The target is an LppA family lipoprotein from Mycobacteriaceae, or one domain of it. Its site is a surface of beta strands and neighboring loops, mixing charged, polar and hydrophobic side chains.

Target sequence: MSETDSAQLEQELQSKPSLEAAQAEYQAAVQNMAGSIAALTPGTTFIIEQNTWVGCGGEYAETNAKQAYLMAVFSGPIPDAVWPQALQILKDGAAQVGASEFGTFKDNPADHDVYIAGPDGVEFRLGTQKASTLTAKSDCRLSESDGAPK

Starting minibinder, 94 residues: MKKENENDKKEIPNEMKRIYIQYTSPEERRKFKKYFVKSLDKKELKKLLKMDEEEQWLVFAKRSADFFKELSKFPDEITLKEFKEFFEVLKELI

Co-folded model of the target and the binder:
């Protein structure tokens, strides 16, 4: 049964949009969210530091599936005064790709680190202390070379 | 494919980079780059360049922890001309 499960899972992955499509989709989402978050603090800028992929874990570990992985890096911290607005931007952007499970790693003055999770490994994470990062992982996808639709 | 993706597949290096960026200031990062370049001899550099990206990030992460303990003691001047090539390589690791 476990071998059948892995083969069935890979077959289901073959019907999903590609890893390359996820990279484009998540790059656009992260660009938009990071731009809105940076705008909350005059003088703050951001860059897309990473637009790459990571291997899938859990039930996908025996598949060829990968997650798109995006990291935006901000030039400074997100002040507490605008943190609630930054958090709302995070929640709204994540919801557009089906992520709604909010969680907290840190919630201290000038030191926040939170995430929003969705199905099949979808995760957005926003952290701030001396500087800030916004990362995103897509759901698990096959690359085009591994069988996903173009 | 692997050559084209320098952050290749490994989640641990990405998390270390995120932590490094989030918990350091730009000035601290600039000082650490100077410290890191100065702390490597040529034998260590050759070994580092043969490592995969995850191993490289583990070396960098360990050295950054040491650096933050010594931040106020980090030399203000490093002759980057002597290690220009190292500095450019290390820039790509961050």
């Amino acid at each position: 049964m476990s071998e059948t499960d892995s083969a069935q899972l890979e077959q289901e992955l073959q019907s999903k949009p590609s890893l390359e499509a996820a990279q484009a989709e998540y790059q656009a989402a992260v660009q938009n969210m990071a731009g809105s978050i940076a705008a909350l603090t005059p003088g703050t800028t951001f860059i897309i530091e990473q637009n790459t992929w990571v291997g899938c874990g859990g039930e996908y570990a025996e598949t060829n599936a990968k997650q798109a992985y995006l990291m935006a890096v901000f030039s400074g911290p997100i002040p507490d005064a605008v943190w609630p607005q930054a958090l709302q931007i995070l929640k709204d952007g994540a919801a557009q790709v089906g992520a709604s499970e909010f969680g907290t790693f840190k919630d201290n003055p000038a030191d926040h680190d939170v995430y929003i999770a969705g199905p099949d490994g979808v995760e957005f994470r926003l952290g701030t202390q001396k500087a800030s990062t916004l990362t995103a992982k897509s759901d698990c996808r096959l690359s085009e070379s591994d069988g996903a639709p173009k | 494919m692997k050559k084209e993706n320098e952050n290749d597949k490994k989640e641990i290096p990405n998390e270390m980079k995120r932590i490094y960026i989030q918990y350091t200031s730009p000035e601290e990062r600039r000082k650490f780059k100077k410290y890191f370049v100065k702390s490597l001899d040529k034998k260590e550099l050759k070994k580092l360049l043969k490592m995969d990206e995850e191993e490289q990030w583990l070396v960098f992460a360990k050295r950054s922890a040491d650096f933050f303990k010594e931040l106020s003691k980090f030399p203000d001047e490093i002759t980057l001309k002597e290690f220009k090539e190292f500095f450019e390589v290390l820039k790509e690791l961050i």

The binder meets the site mainly through its first helix. Each step makes replacements in the template, the best binder so far. All structures and outcomes are computed, so a change in binding reflects a model's judgment of the interface, not a measurement.

Step 1 makes Lys17→Ala and Arg29→Ala. Lys17 forms a salt bridge with target Glu49, while Arg29 grazes target Ala131. The model predicts impaired binding and cannot place the binder reliably. Losing the bridge may be responsible, but neither replacement is isolated.

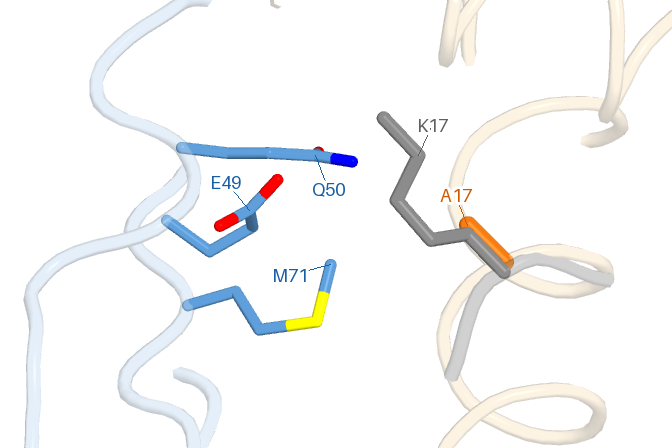
Lys17→Ala beside target Glu49, Gln50 and Met71, with the old side chain gray, the new one orange and target residues blue. Only one of the repeated predictions is pictured each time, with dashes for its possible hydrogen bonds; the description keeps to bonds found in a majority of the models.

Step 2 makes Asn5→Gln and Lys9→Leu, at positions that brush target Trp53 and Gly55, respectively. The pair appears binding-neutral in the prediction, and the template stays. The binder shifts and gains contacts elsewhere, but neither new residue holds the target, suggesting peripheral positions.

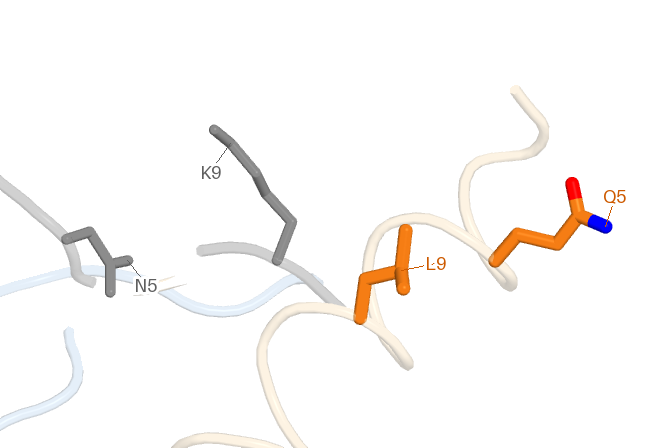
Asn5→Gln and Lys9→Leu, with the old binder superimposed on the new pose.

Step 3 makes Lys17→Asp and Gln22→Arg. Lys17 pairs with target Glu49, and Gln22 hydrogen-bonds to target Asp113 and Thr133. The predicted binding outlook is negative. No dependable pose emerges; aspartate may repel Glu49, or arginine may fit poorly.

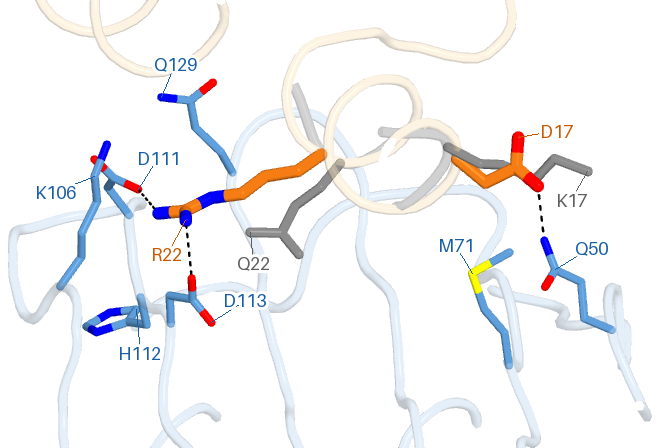
Lys17→Asp and Gln22→Arg near target Gln50, Met71, Asp111 and Asp113.

Step 4 makes Asn14→Phe and Arg18→Glu. Asn14 hydrogen-bonds to target Gln50, while Arg18 bridges to target Asp113 and lies against target Arg125, Thr133 and Thr135. Introduce both and the result is a predicted decline in binding. The pose becomes uncertain, plausibly because phenylalanine cannot supply the hydrogen bond and glutamate cannot pair with an acid.

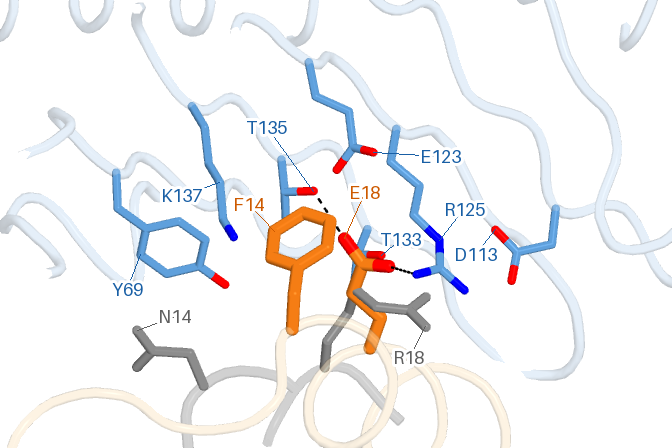
Asn14→Phe and Arg18→Glu near target Tyr69, Asp113 and Arg125.

Step 5 makes Ile12→Leu and Ile21→Phe. Only Ile21 has steady partners, target Val73 and Thr133. The variant is predicted to bind better and becomes the template. Phe21 rests against target Glu49 and Val73, and the binder shifts, bringing its Lys10 onto target Trp53 while its Lys17 trades the salt bridge for contact with target Gln50. The ring probably covers the strands more fully, although Leu12 could contribute indirectly.

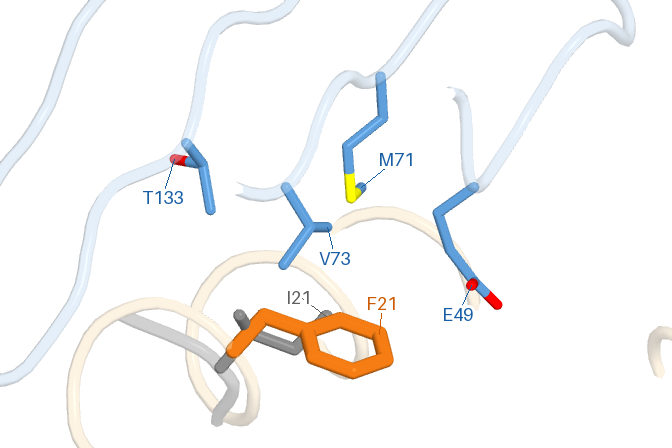
Ile21→Phe among target Glu49, Met71, Val73 and Thr133.

Step 6 makes Lys17→Arg and Arg18→Asp. Lys17 touches target Gln50; Arg18 pairs with target Asp113 but sits near the positive target Arg125. Incorporating both is not expected to alter affinity, and neither is kept. Arg17 also reaches target Met71, while Asp18 bridges to Arg125 and hydrogen-bonds to target Thr133. These gains may offset the lost bridge.

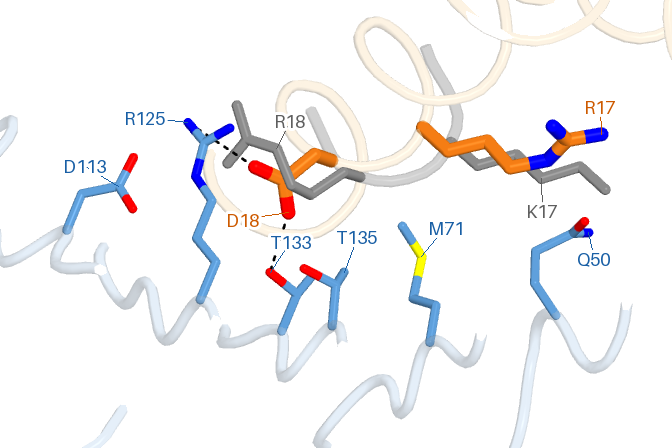
Lys17→Arg and Arg18→Asp near target Gln50, Met71, Asp113 and Arg125.

Step 7 makes Arg18→Asp, removing the same bridge, and Ser72→Asn, which has no regular target partner. The model predicts greatly impaired binding and finds no convincing pose. The contrast with step 6 suggests that Arg17 compensates there, though Asn72 could also be harmful.

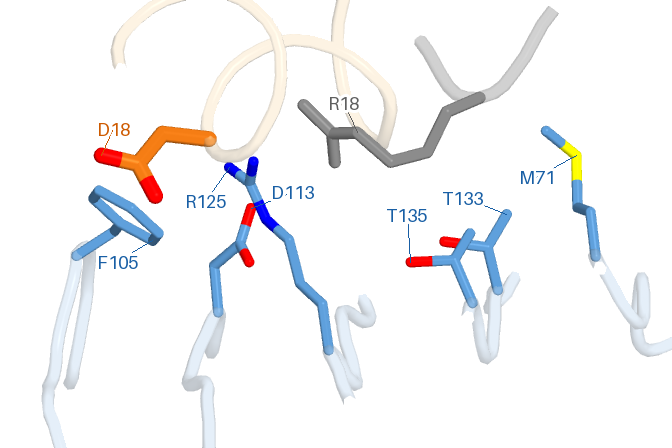
Arg18→Asp, superimposed on the earlier pose, near target Asp113, Arg125 and Thr133.

Step 8 makes Lys3→Tyr and Glu6→Asp. Lys3 hydrogen-bonds to target Asn64, and Glu6 has no lasting contact. Together they appear binding-neutral in the model and are dropped. Tyr3 loses the bond and Asp6 only skims target Trp53, so this end of the helix seems to contribute little.

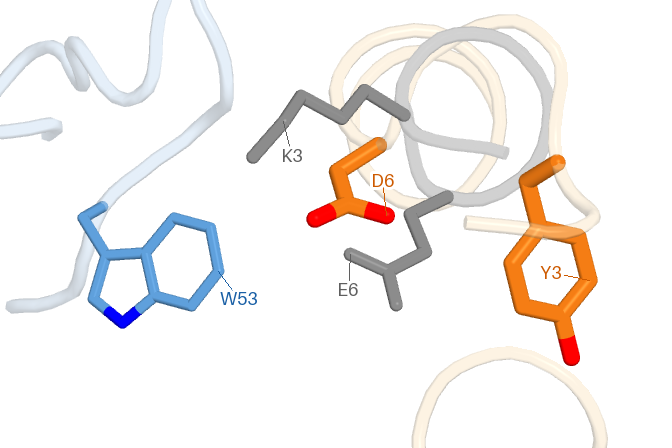
Lys3→Tyr and Glu6→Asp with target Trp53, the old binder superimposed on the new pose.

Step 9 makes Lys17→Arg, beside target Gln50, and Gln22→Lys, replacing the amide that bonds to target Asp113 and Thr133. The predicted outlook is positive, and both enter the template. Arg17 adds contact with target Met71. Lys22 bridges to target Asp111 and Asp113 and hydrogen-bonds to the backbone of target His112. A positive tip likely suits this acidic patch, although the two replacements share the credit.

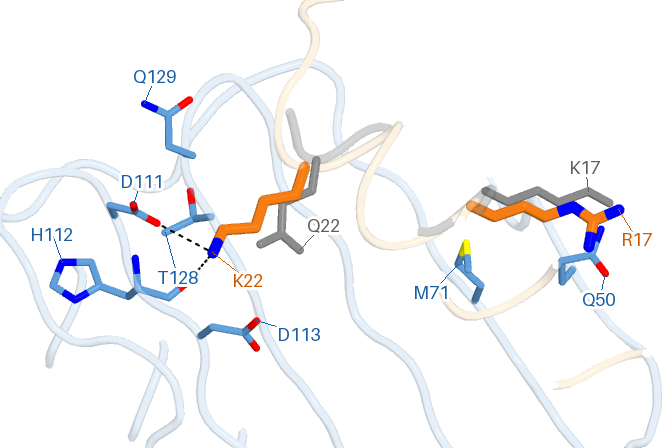
Lys17→Arg and Gln22→Lys near target Met71, Asp111, His112 and Asp113.

Step 10 makes Asn7→Tyr and Tyr35→Lys. Asn7 lies against target Trp53 and Gly55; Tyr35 has no steady partner. Introducing them gives a computed improvement in binding, and both are kept. Neither new residue engages the target, but binder Glu11, Asn14 and Arg17 gain polar contacts with target Lys137, Gln50 and Glu49, respectively. The benefit is presumably indirect.

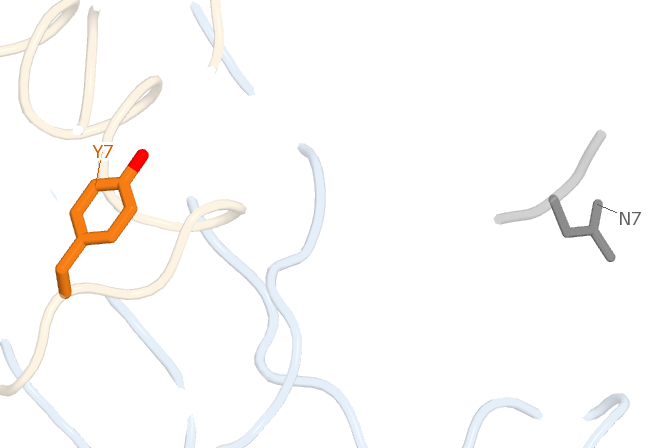
Asn7→Tyr, with the old binder superimposed on the new pose.

Step 11 makes Arg18→Asp and Leu58→Ile. Arg18 bridges to target Asp113 and now also touches target Met71; Leu58 is outside the interface. The variant is predicted to bind worse. Asp18 bonds to target Thr133 but sits close to Asp113, and binder Lys22 loses its bridge to target Asp111. Repulsion between the acids is a likely cause.

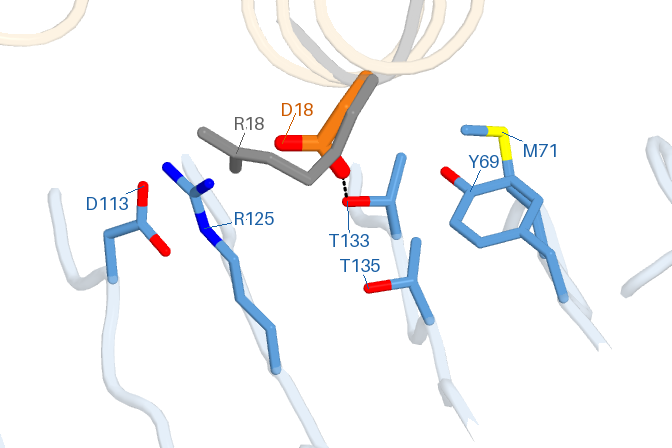
Arg18→Asp near target Met71, Asp113, Arg125 and Thr133.

Step 12 makes Met1→Ser, at the free terminus, and Asn14→Asp, where the amide bonds to target Gln50 and rests on target Tyr69. Incorporating them is expected to reduce affinity sharply. Asp14 retains Tyr69 but loses the hydrogen bond, and binder Lys10 no longer lies against target Trp53. Position 14 may need a neutral hydrogen-bond donor.

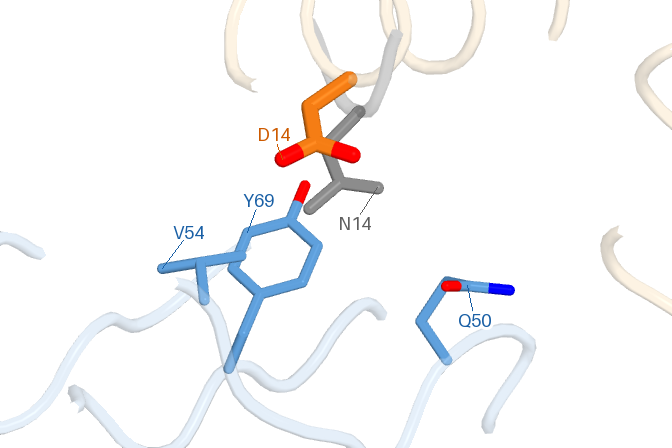
Asn14→Asp near target Gln50, Val54 and Tyr69.

Step 13 makes Arg18→Ser and Phe21→Tyr. Arg18 pairs with target Asp113, and Phe21 covers target Glu49 and Val73. The model predicts severely impaired binding. In a shifted pose, Tyr21 keeps those partners and adds a hydrogen bond to Glu49, but Ser18 reaches only target Thr133. Losing arginine's charge and reach seems the likelier cause, though tyrosine is not tested separately.

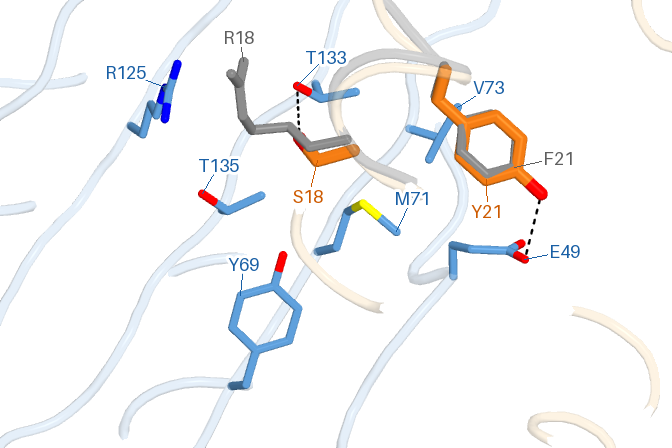
Arg18→Ser and Phe21→Tyr near target Glu49, Met71, Val73 and Thr133.

Step 14 makes Glu11→Asp and Asn14→Asp. Glu11 touches target Val54 and bridges to target Lys137; Asn14 bonds to target Gln50. Taken together, they appear to disfavor binding in the model. The binder shifts, Asp11 keeps only the bridge, and Asp14 again loses the hydrogen bond, supporting the inference that the amide matters.

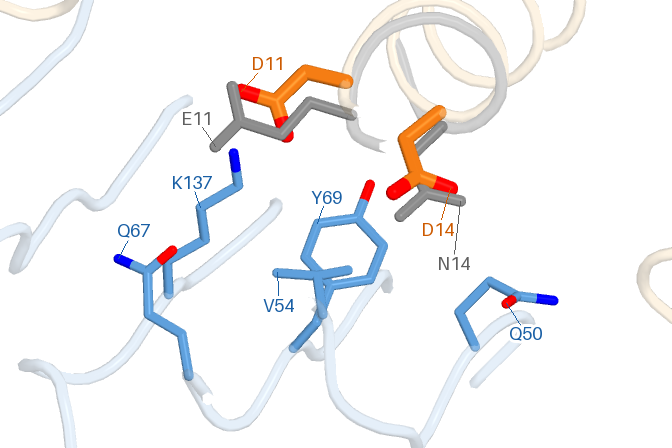
Glu11→Asp and Asn14→Asp near target Gln50, Val54, Tyr69 and Lys137.

Step 15 makes Lys22→Leu and Glu28→Ser. Lys22 pairs with target Asp111 and Asp113, and Glu28 with target Lys130. The computed outlook is strongly negative. The pose shifts, and although Leu22 preserves backbone hydrogen bonds to target Lys130 and Ala131, both positions lose their salt bridges. The remaining contacts apparently cannot substitute for charge pairing.

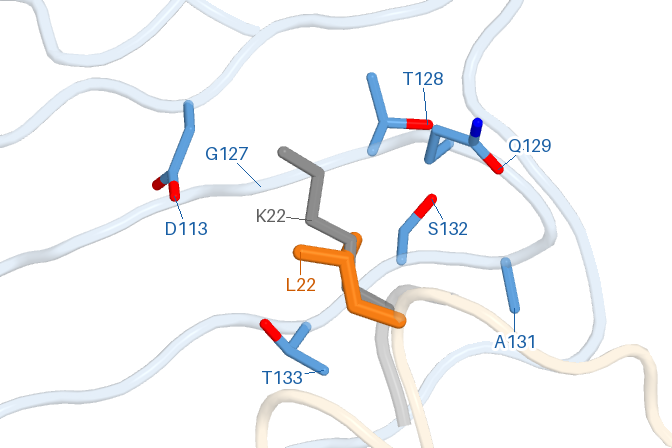
Lys22→Leu near target Asp113, Gly127, Thr128 and Ala131.

Step 16 makes Tyr7→Asn and Glu82→Gln, where neither old residue consistently touches the target. Introduce both and predicted binding improves, giving a new template. The restored Asn7 meets target Gly55, while Gln82 has no partner. These contacts explain little, especially since the opposite replacement at position 7 accompanies a gain in step 10.

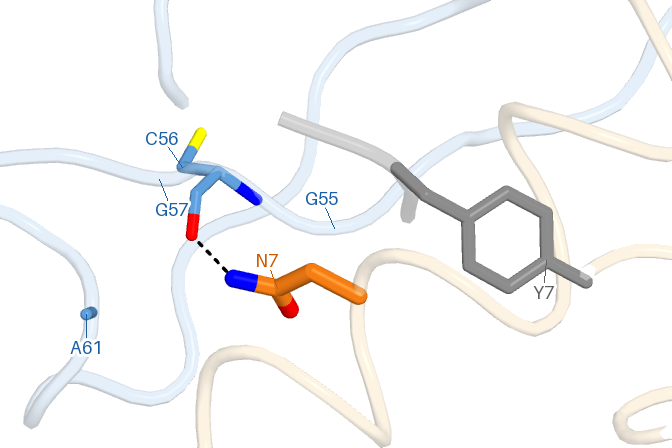
Tyr7→Asn near target Gly55, Cys56, Gly57 and Ala61, the old binder superimposed on the new pose.

Step 17 makes Arg18→Asp, opposite target Asp113, and Leu80→Phe, outside the interface. The variant is predicted to bind far worse. Asp18 again lies near Asp113, while binder Lys10 and Glu11 lose contacts with target Trp53 and Lys137. Repulsion may loosen the helix, and Phe80 could add an indirect cost.

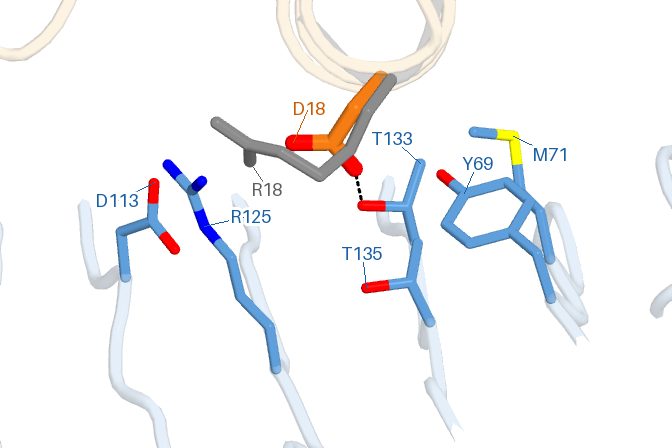
Arg18→Asp among target Tyr69, Asp113, Arg125 and Thr133.

Step 18 makes Gln56→Arg and Phe74→Glu, at positions without steady target contacts. Incorporating them is expected to reduce affinity greatly. Neither new residue engages the target, but binder Glu77 loses its bridge to target Lys106. Replacing an aromatic residue with an acid may disturb the loop carrying Glu77, though the contacts alone hardly explain so large a drop.

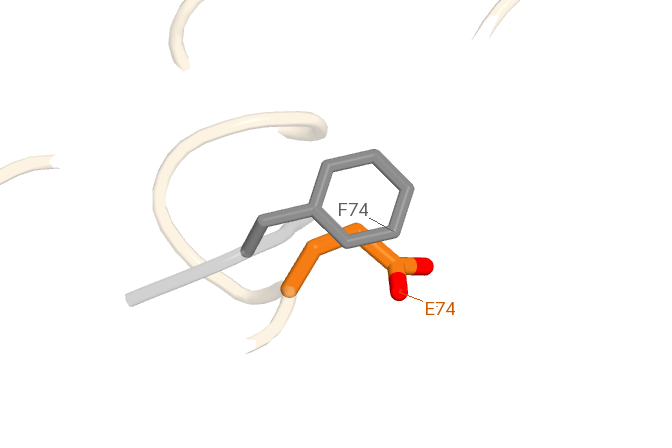
Phe74→Glu in the binder.

The best design is the template from step 16, predicted to bind far better than the start. It carries Ile12→Leu, Lys17→Arg, Ile21→Phe, Gln22→Lys, Tyr35→Lys and Glu82→Gln.

Final sequence: MKKENENDKKELPNEMRRIYFKYTSPEERRKFKKKFVKSLDKKELKKLLKMDEEEQWLVFAKRSADFFKELSKFPDEITLKQFKEFFEVLKELI

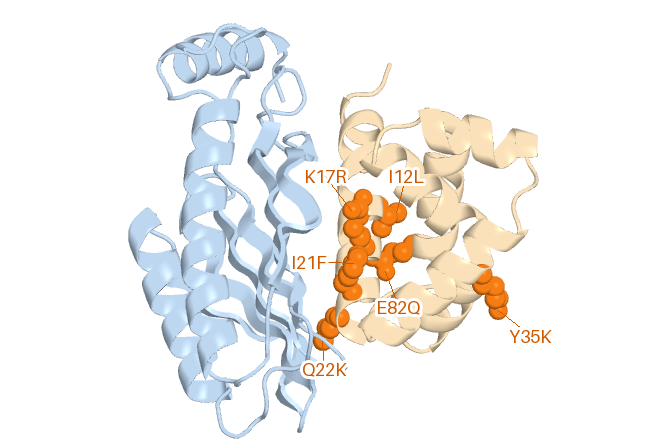
The final complex, with the target pale blue, the binder pale orange and side chains that differ from the start as orange spheres.

For this target, the predictions favor a helix that presents long, positive side chains to the site's acids: binder Arg17 to target Glu49, Arg18 to target Asp113, and Lys22 to target Asp111 and Asp113. They also favor phenylalanine at position 21 over target Val73 and a neutral amide at 14 beside target Gln50. Around this center, binder Lys10 lies along target Trp53, and binder glutamates 11, 15, 28 and 77 pair with target Lys137, Arg125, Lys130 and Lys106, respectively.

Because replacements come in pairs, individual preferences remain inferences. With that caution, the predictions argue against an acid at binder position 14, short or acidic residues at 17 and 18 (Asp18 is tolerated only in step 6), and removing the charges at 22 and 28 together. They also favor care outside the interface, where replacements can move predicted binding in either direction.